# Interface mutations in a nanobody designed against a DUF3243 protein

The target was a DUF3243 domain-containing protein from Clostridiales Family XVII. Incertae Sedis.

Target sequence: MAKGVPGSFRDLKSRTAEKLRKGENDVPEDVVEMGNSMLNAGVEPKSPQDRVAKRMWKNSGPREKEALAGMVTRMAKDDNEKS

Starting nanobody, numbered sequentially along the chain: EVQLVESGGGLVQPGGSLRLSCAASGFTFSSYGMSWVRQAPGKGLEWIGRITKSGTTYYNPSLKSLVTISRDNSKNTLYLQMNSLRAEDTATYYCARVVWTPDPDTPSYTPALDYWGQGTTVTVSS

The two are predicted to dock like this:
């Protein structure tokens, strides 16, 4: 598996949370790239949640993917604040 | 201090082409998305498009066929290529830096423009 390609939705969220903790900029753009890289690499879903996430992403156009990425980034931010 | 300096404006005849540049300094250019916006004399701001950190582009649908946004991270420079220029393309052209911030009204992040250049003027006239 390529180093920059998340293995699961949980891994994608964890990487997103880490980017936020490091103070990286424009993190939702990274989420879009990570989600696309998972599809392009053919990452196999490991759970029902991963299958749903993959299906949503696959059926989304570029603008929808950015909206989803913004929401994923907010979840990761909230996770950082609650831990 | 963040600075964005546009250049390449000037007088061009209808049907002509022009490439504008935006030199960035004072921040890690490769870590931010960037945007182009224009303002025709006496009019409001018109969003042209945006390019992400990775080079994915988004355009105003009404301008999509006329413009191309690109970036060269090794030169800290944003570009706007304009083709088939018309008199209505006469405007001051600004580059701006994209940030994504938590939206106060929704559980999401939304893009905004936090720093702007001073603009370069393009005049399309026969």
């Amino acid at each position: 598996m390529a180093k920059g390609v998340p293995g699961s939705f949980r891994d994608l969220k964890s990487r997103t949370a880490e980017k936020l903790r490091k103070g990286e900029n424009d993190v939702p753009e990274d989420v879009v790239e990570m989600g696309n890289s998972m599809l392009n690499a053919g990452v196999e879903p490991k759970s029902p949640q991963d299958r749903v996430a993959k299906r949503m992403w696959k059926n989304s156009g570029p603008r929808e993917k950015e909206a989803l990425a913004g929401m994923v980034t907010r979840m990761a931010k909230d996770d950082n604040e609650k831990s | 201090e963040v600075q964005l300096v546009e250049s390449g404006g000037g007088l061009v005849q209808p049907g002509g082409s022009l490439r504008l540049s935006c030199a960035a300094s004072g921040f890690t250019f490769s870590s931010y998305g960037m945007s182009w916006v224009r303002q025709a004399p006496g009019k409001g701001l018109e969003w042209i498009g945006r390019i992400t950190k990775s080079g994915t582009t988004y355009y105003n649908p009404s301008l999509k066929s006329l413009v191309t946004i690109s970036r060269d991270n090794s030169k800290n420079t944003l570009y706007l290529q304009m083709n088939s220029l018309r008199a209505e393309d006469t405007a001051t052209y600004y580059c701006a830096r994209v940030v994504w911030t938590p939206d106060p009204d929704t559980p999401s992040y939304t893009p905004a423009l936090d720093y702007w250049g001073q603009g370069t003027t393009v005049t399309v006239s026969s």

All structures and outcomes described here were predicted computationally, and none was tested by experiment.

## CDR2 and the neighbouring loops

The first variant carried tyrosine in place of Ser54, valine in place of Thr56 and phenylalanine in place of Tyr59, all in the binder's CDR2. The prediction classed it as affinity-enhancing, and it became the current lead. Ser54 had engaged only target Glu33, whereas the larger tyrosine lay against Glu29, Asp30 and Glu33 of this acidic helix and hydrogen-bonded to Asp30. The backbone of Phe59 gained a hydrogen bond to target Arg63, while position 56 remained peripheral. Broader coverage of the helix plausibly helped, although no mutation was tested alone.

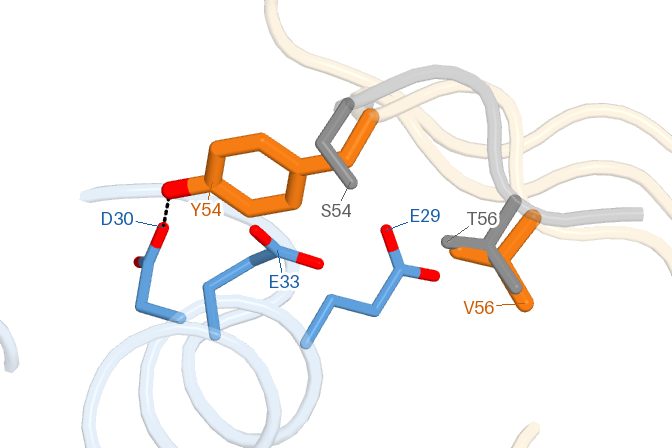
Tyrosine in place of Ser54 and valine in place of Thr56 near target Glu29, Asp30 and Glu33, with old side chains gray, new ones orange and target residues blue. These views use one predicted model apiece and draw its polar contacts as dashes; the text follows the consensus of the predictions, so the two can differ.

A variant with asparagine in place of Tyr54 and, in CDR3, lysine in place of Val99 and tryptophan in place of Asp103 was compared with the current lead. Its predicted binding was judged worse, and it was set aside. Asn54 reached only target Glu33, much as serine had. Losing the ring's coverage may have outweighed a new hydrogen bond from the Trp103 backbone to target Arg74 and a restored salt bridge between binder Arg50 and target Glu29.

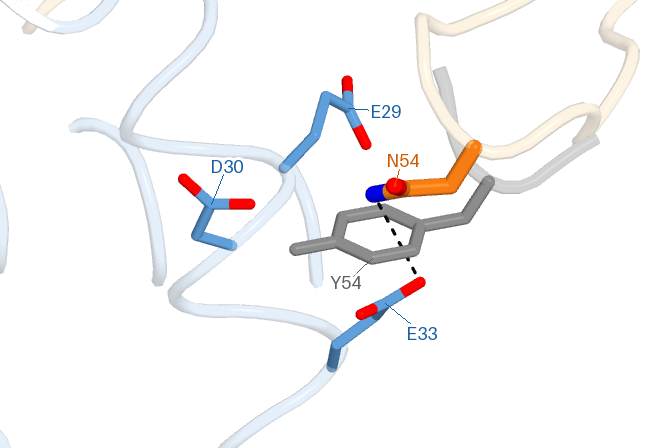
Asparagine in place of Tyr54, with target Glu29, Asp30 and Glu33.

With arginine in place of each of Tyr32, Lys53 and Tyr109, spanning all three CDRs, the modelled binder seemed to bind far less strongly than the current lead. It could not be placed reliably on the target and was dropped. In the lead, Tyr32 had hydrogen-bonded to target Asn25, Lys53 had paired with target Asp30, and Tyr109 had rested against target Pro28, Gly70, Thr73, Arg74 and Lys77. A positive charge near those last two residues may have been unfavorable, but the mutations could not be assessed separately.

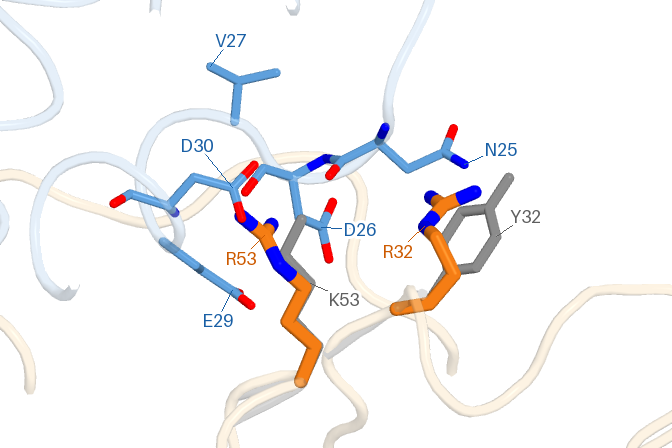
Arginine in place of Lys53 and of Tyr32, overlaid on the earlier pose, with target Asn25, Asp26, Val27, Glu29 and Asp30.

As for serine in place of Tyr54, tyrosine in place of Phe59 and isoleucine in place of CDR3 residue Thr101, this variant was predicted to bind much more loosely than the current lead, which was kept. Ser54 offered only a hydrogen bond to target Glu33, position 59 lost its bond to target Arg63, and binder Pro102 no longer met target Lys77. Position 101 made no persistent contact before or after, so any effect there was probably indirect.

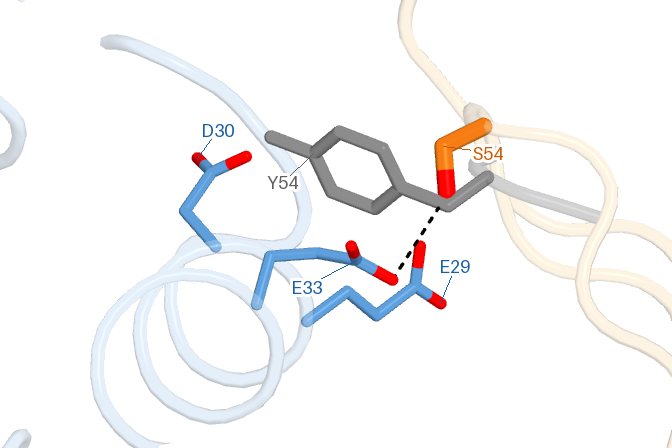
Serine in place of Tyr54, with target Glu29, Asp30 and Glu33.

The computed effect of histidine in place of Thr52 and isoleucine in place of Tyr109 was a large reduction in binding, and neither was retained. Thr52 had sat against target Glu29, and Tyr109 had combined broad packing with a main-chain hydrogen bond to target Gly70. Histidine might have crowded the first site, or β-branched isoleucine might have fitted the second poorly, but no dependable complex emerged to settle this.

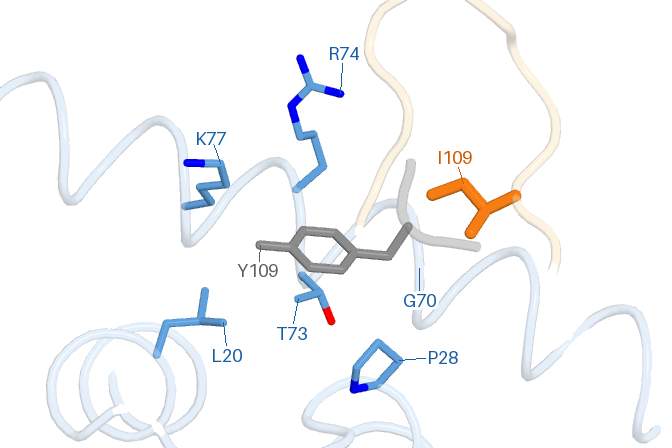
Isoleucine in place of Tyr109, overlaid on the earlier pose, with target Leu20, Pro28, Gly70, Thr73, Arg74 and Lys77.

## Target Arg74 and the acidic helix

Serine in place of Asp103 and proline in place of Thr106, both in CDR3, likely made a tighter binder according to the prediction, and this variant became the current lead. The backbone hydrogen bond to target Arg74 moved from position 106 to position 103, and binder Pro107 now packed against that arginine. Proline restricts the backbone and may have steadied a favorable loop shape, though the credit belonged to the pair.

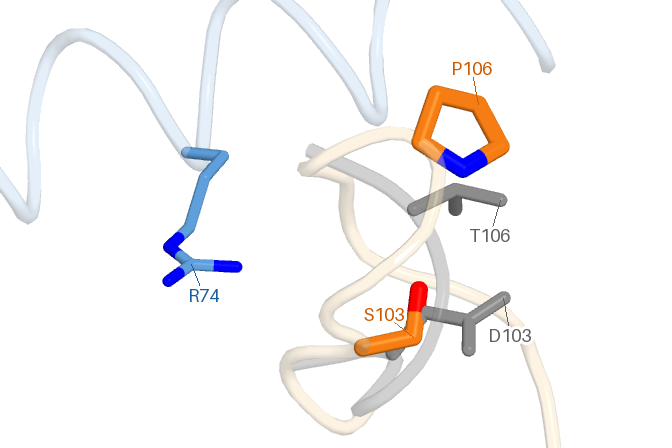
Serine in place of Asp103 and proline in place of Thr106, with target Arg74.

The variant with arginine in place of Tyr54 and leucine in place of both Val98 and Pro104 in CDR3 was classed as strongly affinity-reducing in the prediction and was discarded. Arg54 formed salt bridges with target Asp30 and Glu33, but also approached the positive charge of target Lys19. Binder Lys53 lost its hold on target Glu29, as did binder Tyr58 on target Pro62, and both leucines only grazed the target. The added charge pairing apparently did not offset the costs.

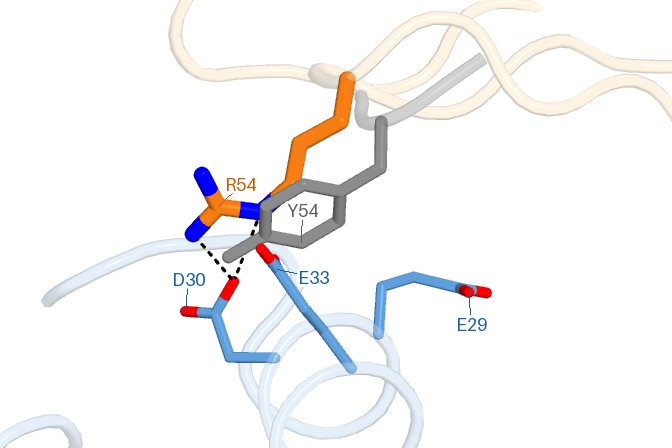
Arginine in place of Tyr54, with target Glu29, Asp30 and Glu33.

Lysine in place of Arg50, asparagine in place of Thr52 and arginine in place of Tyr54 were assessed together. Predicted binding was judged worse, so the current lead stood. Lys50 preserved the salt bridge to target Glu66, and Asn52 still lay against target Glu29. Arg54 paired with target Asp30 but packed only against Glu33, again suggesting that charge was a poor substitute for the ring's coverage.

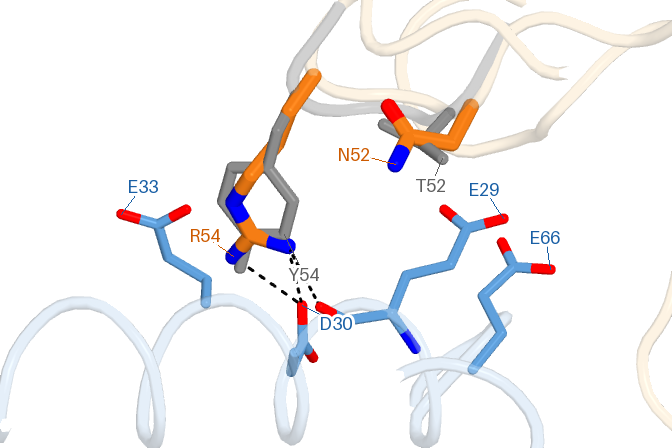
Arginine in place of Tyr54 and asparagine in place of Thr52, with target Glu29, Asp30, Glu33 and Glu66.

## The target's Asn25 loop and nearby acidic residues

With threonine in place of Ser31 in CDR1, the modelled binder seemed to bind about as strongly as the current lead, and the mutation was not adopted. Serine had only brushed target Asn25 and Asp26, whereas threonine hydrogen-bonded to Asn25. A bond at the edge of an interface competes with water, which may explain the lack of benefit.

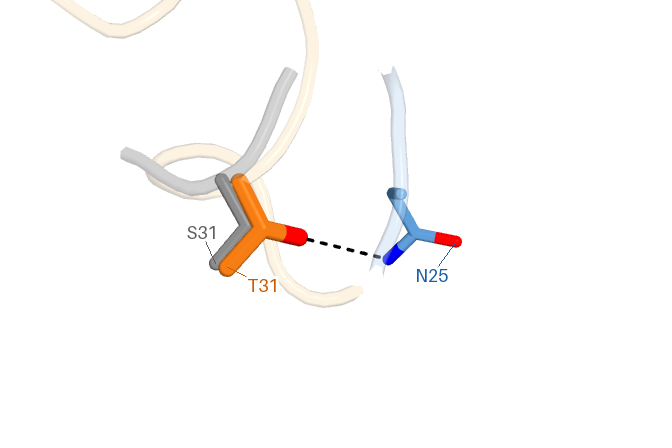
Threonine in place of Ser31, with target Asn25.

For aspartate in place of Tyr54 and leucine in place of Val98, the prediction was much looser binding, and the variant was rejected. Asp54 gave up the ring's contacts and put a negative charge beside target Asp30, probably causing repulsion. Binder Lys53 also disengaged from target Glu29, and binder Tyr58 lost its hydrogen bond to target Glu66. Position 98 remained marginal.

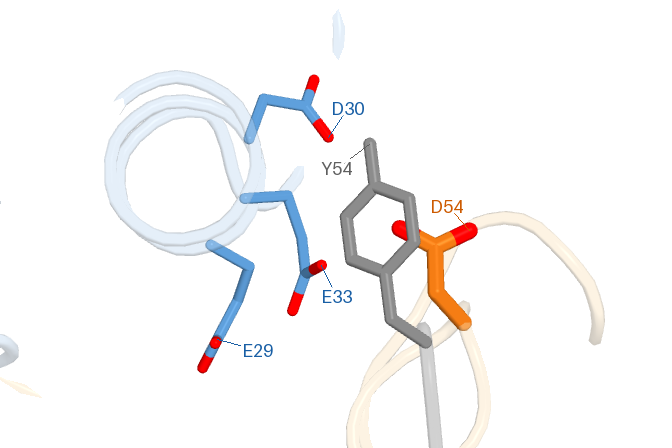
Aspartate in place of Tyr54, with target Glu29, Asp30 and Glu33.

The expected effect of valine in place of Tyr32 and tyrosine in place of Arg50 was a large reduction in binding, leaving the current lead unchanged. No trustworthy binding geometry was obtained. The valine side chain could not reproduce the hydrogen bond to target Asn25, nor could tyrosine form the salt bridge to target Glu66, and either loss could have contributed.

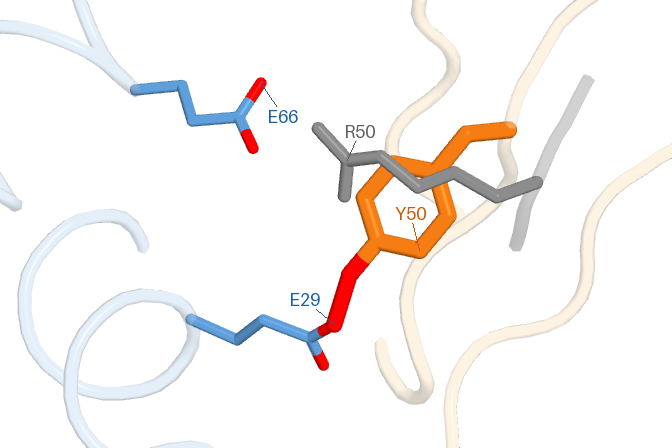
Tyrosine in place of Arg50, with target Glu29 and Glu66.

Tyrosine in place of Ser31, threonine in place of Tyr32 and glutamine in place of Pro107 likely left predicted binding neither tighter nor looser, and they were not carried forward. Tyr31 stayed peripheral, Thr32 touched target Asn25 without the earlier hydrogen bond, and Gln107 maintained contact with target Arg74. The bond from Tyr32 therefore appeared dispensable in this setting.

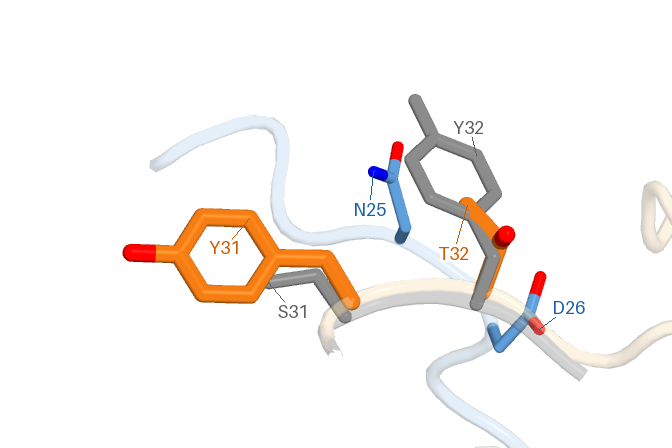
Threonine in place of Tyr32 and tyrosine in place of Ser31, with target Asn25 and Asp26.

## Along CDR3

Serine in place of Val98 was classed as affinity-neutral by the prediction, and valine was kept. Both side chains only skimmed the target near Asp26. Binder Arg50 regained its salt bridge to target Glu29, while binder Lys53 shifted from that glutamate to target Asp26, changes that may have cancelled out.

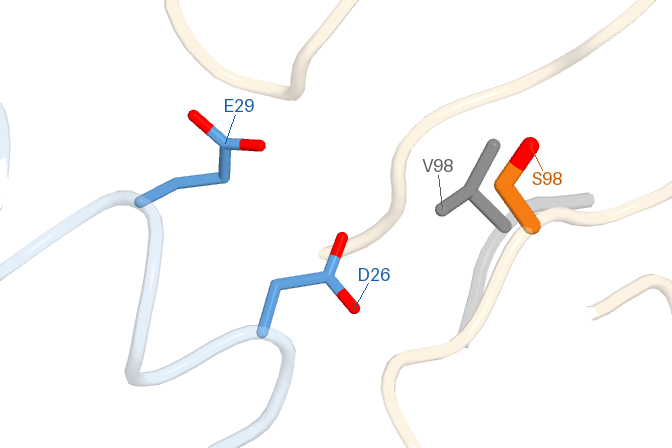
Serine in place of Val98, with target Asp26 and Glu29.

A variant with histidine in place of Val98, leucine in place of Trp100 and glutamate in place of Pro107 was compared with the current lead. Its computed binding was judged far worse, and it was abandoned. Trp100 had spanned target Asp26, Pro28, Glu29 and Glu66 and hydrogen-bonded to Glu29. Leucine lacks both the broad ring and its hydrogen-bond donor, making it a plausible cause, but the variant's position on the target was uncertain and the other mutations could have contributed.

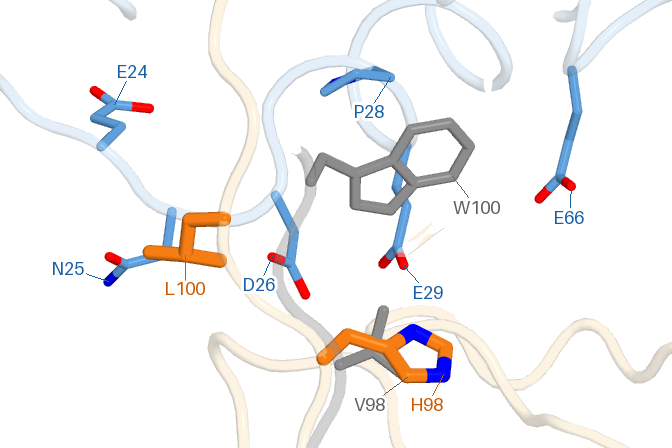
Leucine in place of Trp100 and histidine in place of Val98, overlaid on the earlier pose, with target Glu24, Asn25, Asp26, Pro28, Glu29 and Glu66.

With leucine in place of Tyr109, the modelled binder seemed to bind more strongly than the current lead, which it replaced. Leucine kept the packing against target Pro28, Thr73 and Arg74 and the main-chain bond to Gly70, but no longer packed against Gly70 or Lys77. The backbone of binder Ser108 gained a hydrogen bond to target Arg74. The smaller nonpolar side chain may have let the loop settle better against this helix. The earlier result with isoleucine could have reflected its different branching or the accompanying His52.

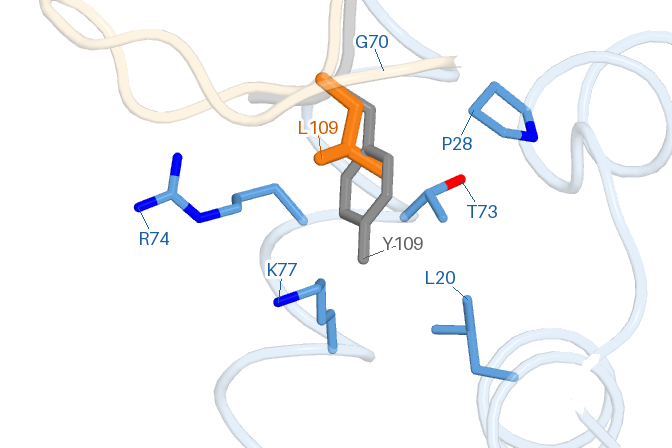
Leucine in place of Tyr109, with target Leu20, Pro28, Gly70, Thr73, Arg74 and Lys77.

In the case of tyrosine in place of Ser103, binding was predicted to be much looser, and serine was retained. Position 103 lost its backbone hydrogen bond to target Arg74, and binder Pro106 and Ser108 lost their contacts with target Met71, suggesting a rearranged loop. Bulk alone did not explain this, since tryptophan had made the same backbone bond in an earlier variant.

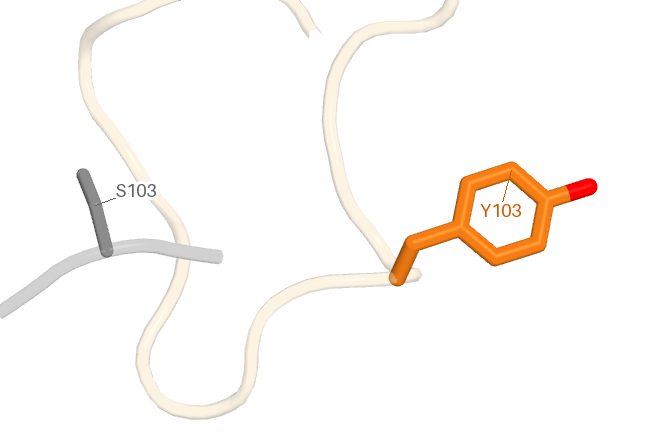
Tyrosine in place of Ser103, with the previous binder overlaid on the new pose and no target residue near enough to be drawn.

## The interface as a whole

The best design was the Leu109 variant, which also carried Tyr54, Val56, Phe59, Ser103 and Pro106. It was predicted to bind far better than the starting nanobody, and its interface was modelled with confidence.

Final sequence: EVQLVESGGGLVQPGGSLRLSCAASGFTFSSYGMSWVRQAPGKGLEWIGRITKYGVTYFNPSLKSLVTISRDNSKNTLYLQMNSLRAEDTATYYCARVVWTPSPDPPSLTPALDYWGQGTTVTVSS

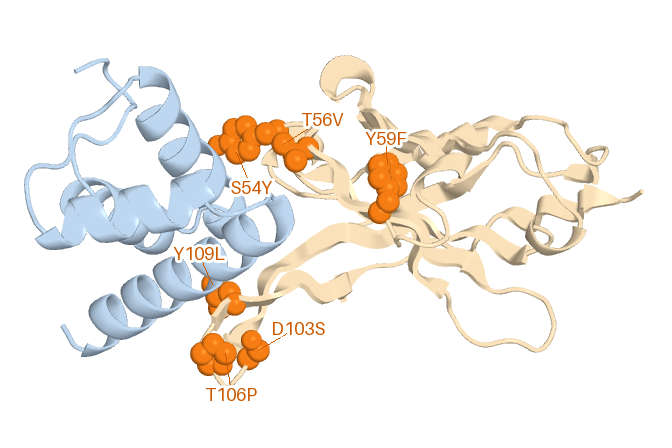
The final complex, with the target pale blue, the binder pale orange and side chains that differ from the start as orange spheres.

Against the target's acidic helix, the predictions favored tyrosine at binder position 54, alongside a small Thr52 and a positive Lys53 paired with target Asp30. Variants that replaced this tyrosine with serine, asparagine, arginine or aspartate all fared worse, although each carried other mutations. Binder Arg50 and Tyr58 held target Glu66, and the large aromatic Trp100 bridged from there to the target's Asp26 to Glu29 segment.

Along target Gly70 to Arg74, the predictions favored leucine over tyrosine at binder position 109, and a CDR3 shape, with Ser103 and Pro106, that offered backbone hydrogen bonds to the target. Binder positions 31 and 98 tolerated small changes without benefit. The results argued against tyrosine at 103 and, less directly, against a negative charge at 54, a positive charge at 109, and removal of either the Trp100 ring or the positive charge at 50.